The target is the damage-inducible protein DinB from Actinomycetes.

Target sequence: MIAELRRQFDLAWALADLHLSALSDDDHLWEPGPLVWTVHEDSSGRWWPDFADVEPDPVPVPTIGWLTWHMIFWWSTALDHVDGRSPTPRAEIDWPGPEGAVQRIRVLSARWSGLLDSLTDTDLSVPAAFPWGPDAGRTLADMVLWLNVELAKNAAEIGQLRLLRAAR

Starting minibinder sequence: DDDDDEVEEFKEDFRQLVDDSRDFNEELADDGLLSKEEQRAFKRAMAALEFEGRRIDEEGGDILFLIFNS

This is the structural model for those sequences.
Amino acid sequence: MIAELRRQFDLAWALADLHLSALSDDDHLWEPGPLVWTVHEDSSGRWWPDFADVEPDPVPVPTIGWLTWHMIFWWSTALDHVDGRSPTPRAEIDWPGPEGAVQRIRVLSARWSGLLDSLTDTDLSVPAAFPWGPDAGRTLADMVLWLNVELAKNAAEIGQLRLLRAAR
Amino acid sequence: DDDDDEVEEFKEDFRQLVDDSRDFNEELADDGLLSKEEQRAFKRAMAALEFEGRRIDEEGGDILFLIFNS
């Protein structure tokens, strides 16, 4: 079972790598419409995402910057959980700029790839609390599948924004 | 030849990824593990993923060239 999840990761990452490698720095803040979730610079020069506990209605379209922040968030949180660390709170995860975000995603991908190489099928049966909490009855296999799905979704969203910008 | 087989395997694997993504999200929704807002965000993201799947089916060789040479 780990071999199939690994194959699925490799496919999703190949797509993500394609789109990330094609980004220009100014792609990250491009707004496809009037209602977006994006990233904002504070007075100290750090960048923070739009976020709310209850998502706005109508639902904002994420920018590429927001999507790369989102990938940093869920990937770093997943690694913290598996490595037994206290996860960094979401409100403390900044966006490190266009080049920095891509570089950090590549580091996270490489660390995750190394984790997958270390897992056995027996490991996949252990309980996992992220992202659904400890009471959801979900396993490490579910979390790995969830990450494959999140990776594919965010990569496809970035890809569509790239194509939309190129067409305008 | 072997390159054509790799392209068709990639296409099949991506179709499976799209289907697995949809099925897993529906399972999470049925189990009450997705908020209403998360379900809406997922639907938009699935539209993007399904669009990418159609591009791969129609342009697979071109996409694979970009993946392997990027």

All structures and effects on binding are computed predictions, not measurements.

## Mutant 1: D13E+F24S

D13E+F24S scores far below the starting design. Binder D13 originally rests against target L11, while binder F24, also in the first helix, sits among target W132, D142, L145 and W146. The mutant cannot be placed reliably on the target. Removing an aromatic ring from this largely hydrophobic patch is the likelier cause, although the two mutations are not tested separately.

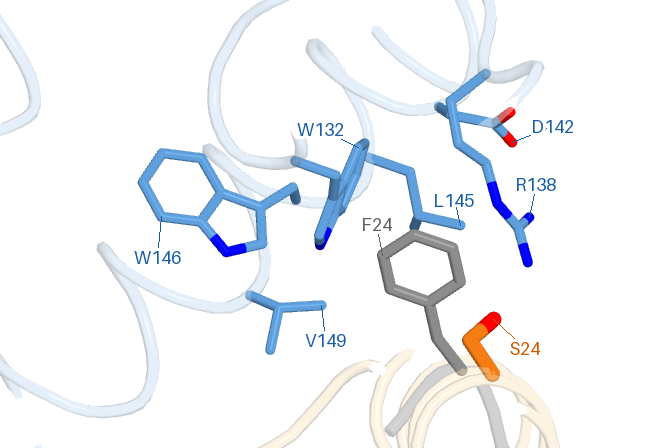
F24S, overlaid on the earlier pose near target W132, D142, L145 and W146, with the old side chain gray, the new one orange and target residues blue. Throughout, dashed lines are the polar contacts of just the one model drawn; some don't hold up in repeat predictions, and the text doesn't count them.

## Mutant 2: D20E+R44V

D20E+R44V scores level with the starting design and is not kept. Binder E20 preserves the aspartate's hydrogen bond to target Q8 but lies near the similarly charged target E4. In the second helix, binder R44 only grazes target V59 and P62, so there may be little to lose when valine makes no consistent contact.

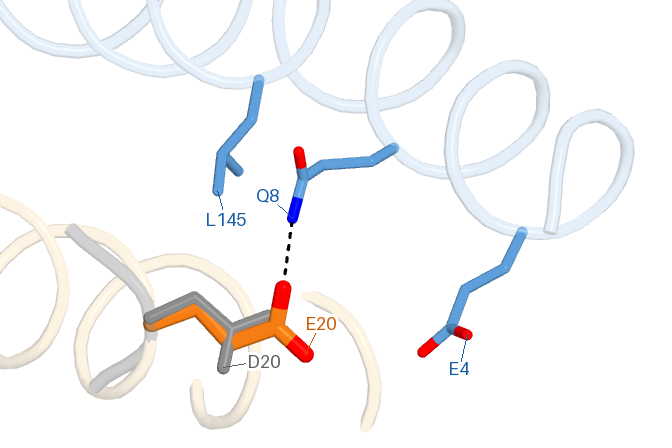
D20E beside target E4, Q8 and L145.

## Mutant 3: D20N+L33R

D20N+L33R gives a large predicted loss against the starting design. Before mutation, binder D20 hydrogen-bonds to target Q8, and L33 in the binder's loop lies against target W132, A136 and R138. No dependable bound arrangement emerges afterward. A positive charge beside target R138 is plausibly unfavorable, but D20N may contribute too.

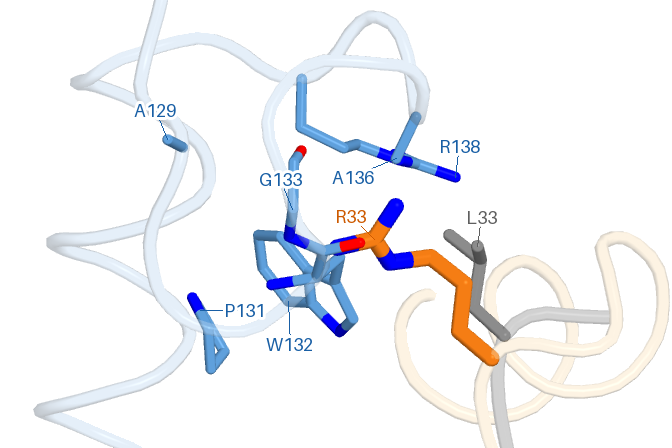
L33R, overlaid on the earlier pose near target W132, A136 and R138.

## Mutant 4: A45G

A45G is predicted to stabilize the complex and becomes the best design so far. Alanine in the binder's second helix contacts target K153 and E157, whereas glycine only brushes them. Binder L17 also loses its contact with target Q8, and binder A48 with target Q160. Removing the methyl group may relieve crowding beside the charged pair, but the contacts alone do not explain the gain.

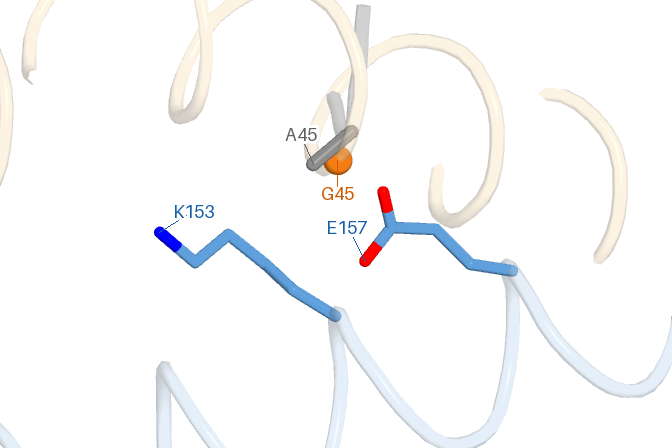
A45G beside target K153 and E157.

## Mutant 5: E37K+G45W

Adding E37K+G45W to the A45G design causes a large predicted loss. Binder K37 stays against target E55 and adds a hydrogen bond to its backbone, while binder R40 loses its salt bridge to that residue. Binder W45 presses on target K153, which glycine hardly reached. The earlier result for glycine suggests that bulk at position 45 is unwelcome, though E37K could share responsibility.

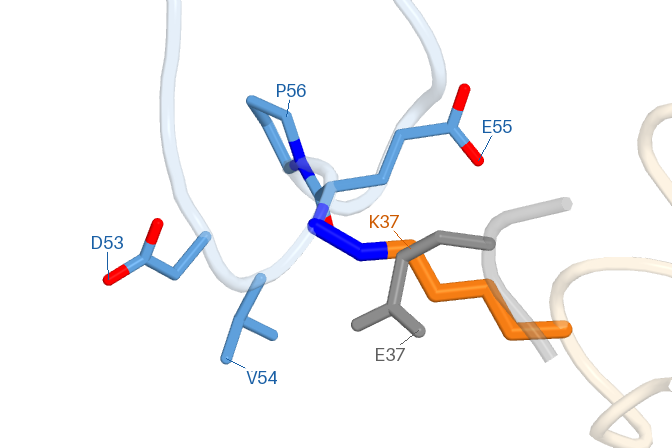
E37K beside target D53, V54, E55 and P56.

## Mutant 6: S21T+F51A

S21T+F51A scores above the A45G design, and both mutations are carried forward. In the binder's first helix, threonine keeps serine's contact with target V149 and, with one more methyl group, also reaches target K153. In the second helix, binder A51 sits against target Q160, where phenylalanine only skimmed target Q160 and L163.

Target K153 also gains a hydrogen bond from binder N25 while losing contact with binder F42, and binder F24 now touches target V149. A closer fit of the first helix may explain the gain, but neither mutation can be credited alone.

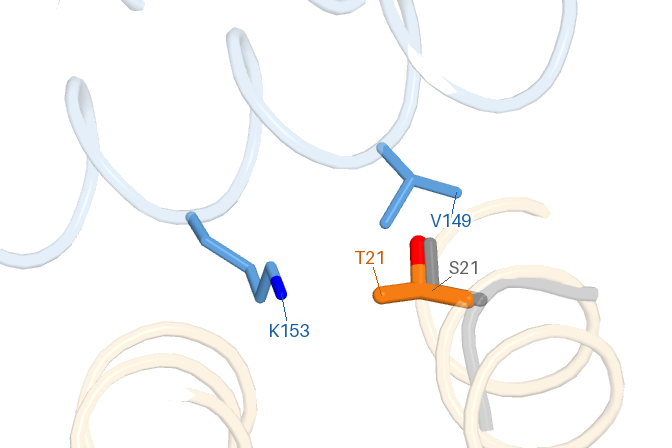
S21T beside target V149 and K153.

## Mutant 7: D20Y+A48I

D20Y+A48I is predicted to destabilize the complex relative to the best design so far. Binder Y20 leans on target Q8 without the aspartate's hydrogen bond. Binder I48 retains alanine's contacts with target A156 and E157 and adds target Q160, but binder T21 and N25 both lose their interactions with target K153. The larger side chains may shift the helices at the expense of hydrogen bonding.

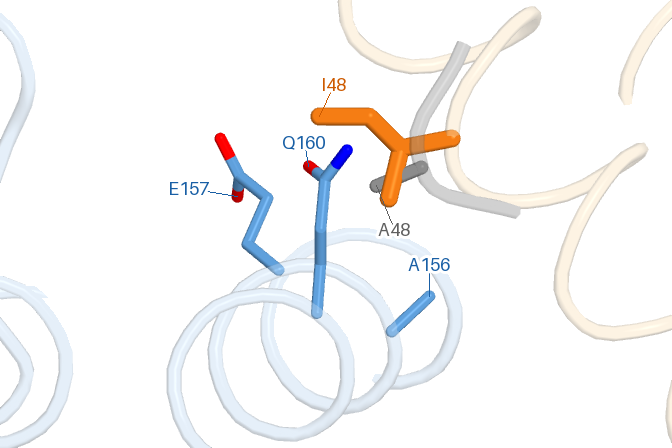
A48I beside target A156, E157 and Q160.

## Mutant 8: L66A+F68Y

L66A+F68Y brings a predicted gain, and both mutations join the best design so far. Near the binder's C-terminus, shortening L66 leaves only a glancing contact with target L18. Binder position 68 has no persistent target partner with either ring. Meanwhile, binder I56 replaces binder E52 against target L15. That more hydrophobic pairing could account for the gain, although which mutation produces it is unresolved.

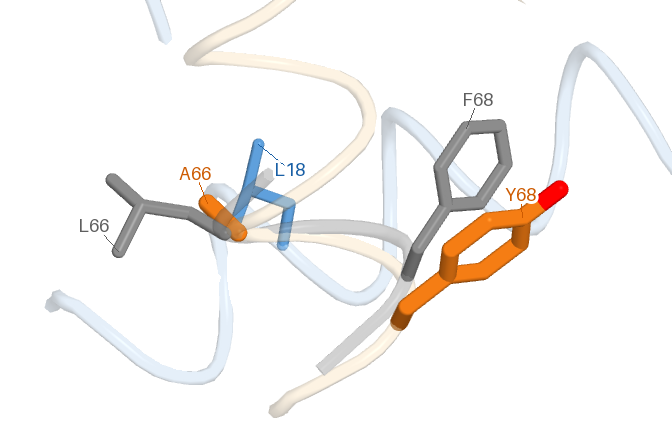
L66A+F68Y, shown with target L18.

## Mutant 9: R40T+A51R

R40T+A51R leaves predicted binding about unchanged and is not adopted. Binder R40 makes only marginal contact with target E55 and V59, whereas threonine sits against both and hydrogen-bonds to the glutamate. Binder R51 contacts target Q160, as alanine did. Extra contacts with this target loop thus bring no evident benefit in this combination.

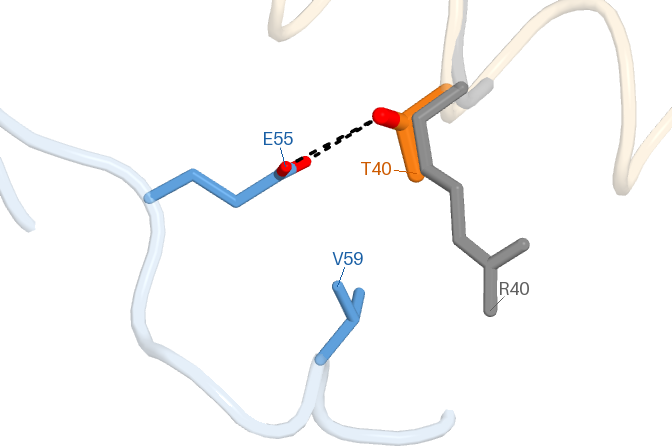
R40T beside target E55 and V59.

## Mutant 10: E52L

E52L scores below the best design so far. Glutamate in the binder's second helix hydrogen-bonds to target H19. The leucine side chain cannot do so and lies against target A156 instead, while binder L49 gains contact with target K153. This single mutation suggests that the polar interaction is worth more than the packing that replaces it.

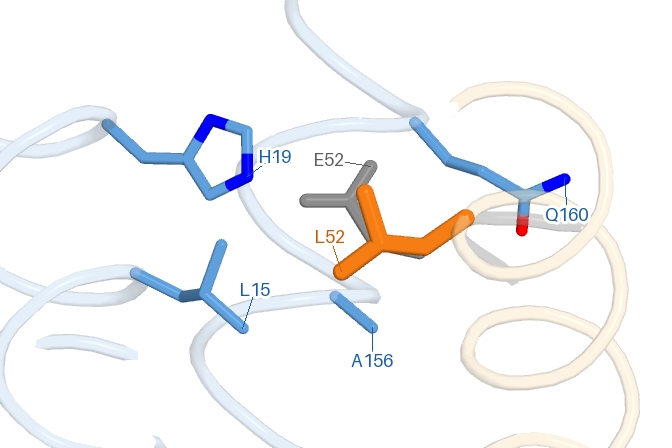
E52L among target L15, H19, A156 and Q160.

## Mutant 11: L33F+R44Q

A large predicted loss follows from L33F+R44Q. Binder F33 keeps leucine's contacts with target W132 and A136 but not target R138. In the best design so far, binder R44 touches target P62 and forms a salt bridge with target E157; neutral glutamine instead hydrogen-bonds to the backbone of target P60. Binder F24 also loses contact with target D142. Either the altered loop fit or the missing charge pair could be responsible.

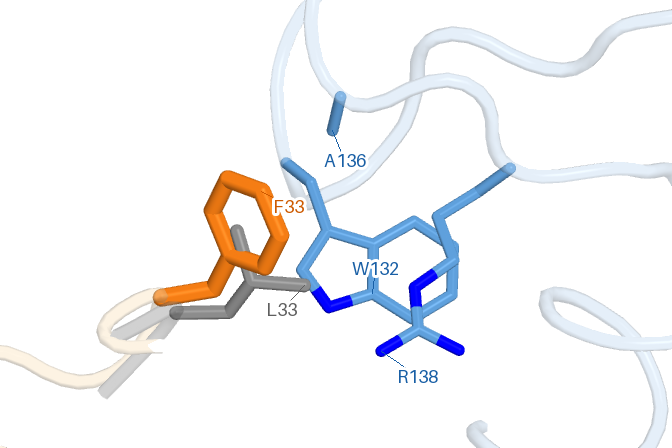
L33F beside target W132, A136 and R138.

## Mutant 12: R40K

R40K scores on a par with the best design so far, which keeps its arginine. Lysine settles against target E55, whereas arginine only grazes target E55 and V59. Both offer a flexible, positive side chain near an acidic residue, which may make them interchangeable here.

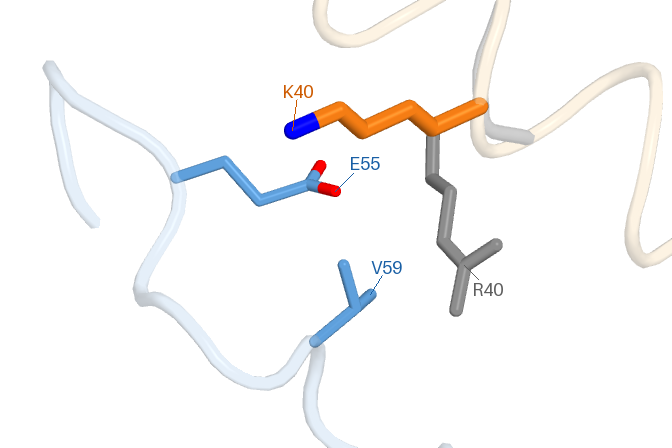
R40K beside target E55 and V59.

## Mutant 13: D13Y

D13Y produces no clear predicted change and is not retained. Binder D13 forms a salt bridge with target R7 in the best design so far. Tyrosine lies against the same arginine, and binder I67 gains contact with target L15. The new packing may roughly compensate for the lost charge pair.

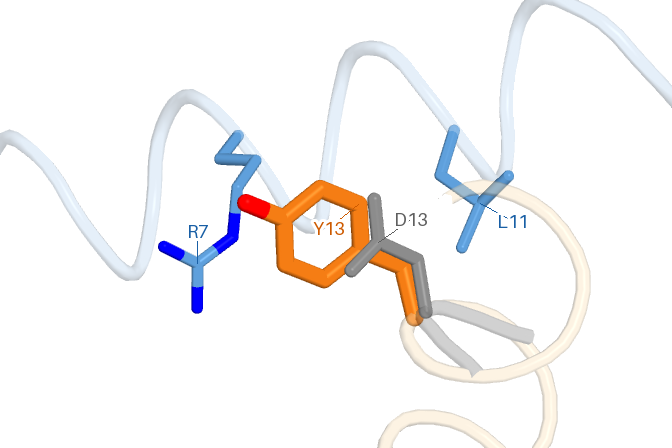
D13Y beside target R7 and L11.

## Mutant 14: L28G

L28G is predicted to destabilize the complex severely. Leucine, late in the binder's first helix, rests on target W132, while glycine has no lasting target contact. The disruption spreads: target R138 loses its salt bridge with binder E27 and its contact with binder L33, and binder F24 parts from target D142. L28 therefore appears to support this whole cluster, and glycine may also loosen the helix.

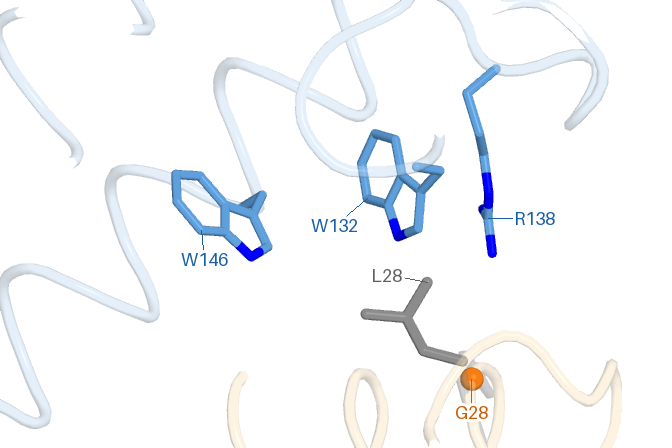
L28G near target W132, R138 and W146.

## Mutant 15: D13Y+I63L

D13Y+I63L scores below the best design so far. Tyrosine again trades the salt bridge with target R7 for packing. Binder L63 sits against target L18, where isoleucine only brushed target L15 and L18, but binder I56 loses its contact with target L15. Because D13Y alone is neutral in the same design, the loss probably comes from I63L or from the combination.

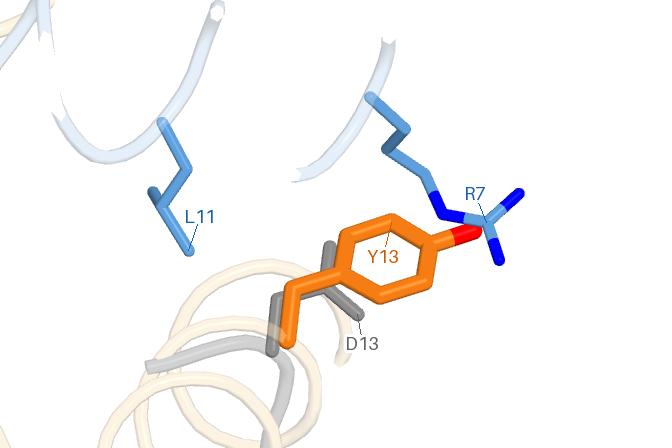
D13Y, shown with target R7 and L11.

## Mutant 16: A66W

A66W results in a predicted loss. Tryptophan restores firm contact with target L18, which alanine scarcely meets, but binder I56 again separates from target L15. That pairing is also absent with the original leucine, suggesting that a small residue at binder position 66 lets the second helix seat better.

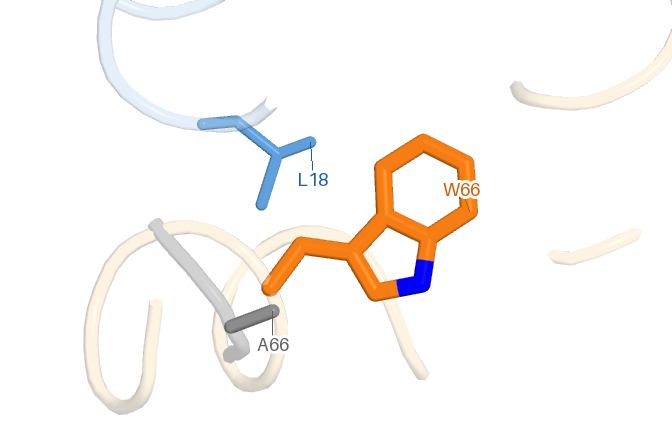
A66W beside target L18.

## Mutant 17: L17K+E52D

L17K+E52D scores far below the best design so far. Binder L17 normally nestles among target Q8, L11, A12 and A152, and binder E52 hydrogen-bonds to target H19. The mutant's placement is too uncertain to assign contacts. Lysine would bring charge into a mostly nonpolar site, and the shorter aspartate might not reach the histidine, so both could contribute.

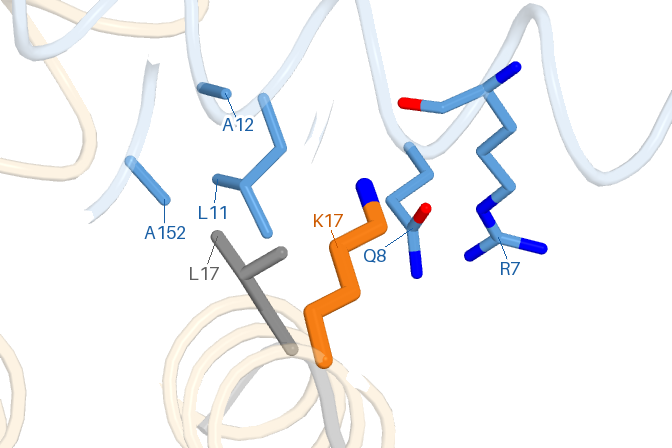
L17K, overlaid on the earlier pose near target Q8, L11, A12 and A152.

## Mutant 18: L33A+E37D

L33A+E37D is predicted to destabilize the complex. Of leucine's contacts with target W132, A136 and R138, binder A33 retains only a faint one with the tryptophan. Binder D37 remains against target E55 and hydrogen-bonds to its backbone, but brings two negative charges close together. Binder F24 also loses contact with target D142. Reduced packing and charge repulsion are both plausible causes.

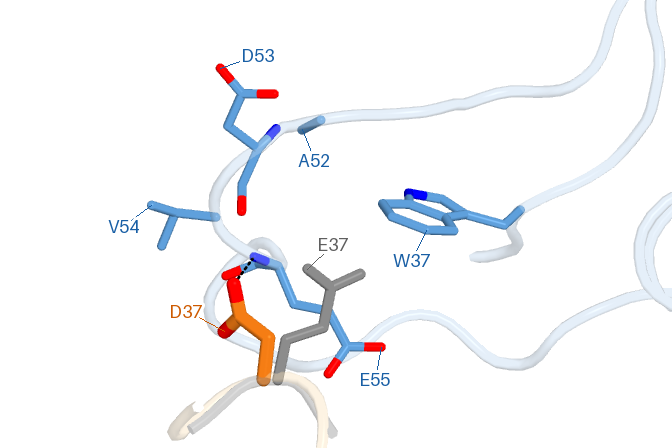
E37D near target D53, V54 and E55.

## The final design and what the target favors

The best design overall is mutant 8, which carries S21T+A45G+F51A+L66A+F68Y. It scores far above the starting design, and its interface is predicted with confidence.

Final sequence: DDDDDEVEEFKEDFRQLVDDTRDFNEELADDGLLSKEEQRAFKRGMAALEAEGRRIDEEGGDILFAIYNS

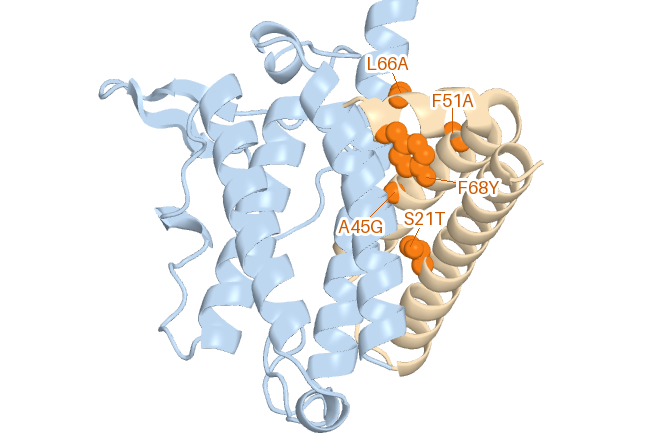
The final complex, with the target pale blue, the binder pale orange and side chains that differ from the start as orange spheres.

The predictions favor a hydrophobic cluster of binder F24, L28 and L33 around target W132, bordered by acidic binder E27 and D31 pairing with target R138. The evidence is most direct for L28, although every mutant altering F24 or L33 also scores lower. Binder F10, F14 and L17 cover a second nonpolar patch around target L11, and binder I56 meets target L15. Among polar contacts, the hydrogen bond from binder E52 to target H19 has the clearest support. Binder T21 and N25 at target K153, and binder R44 at target E157, may help as well.

Along the binder's second helix, the predictions favor small side chains: glycine at 45 and, on evidence partly from paired mutations, alanine at 66. Binder positions 13, 40 and 51 appear more tolerant. The changes to avoid are stripping side chains from the cluster around target W132, making binder position 52 nonpolar, adding bulk at 66 and probably at 45 or 48, and, less certainly, placing charge at 17 or 33. A new local contact often fails to improve predicted binding when established contacts elsewhere are lost.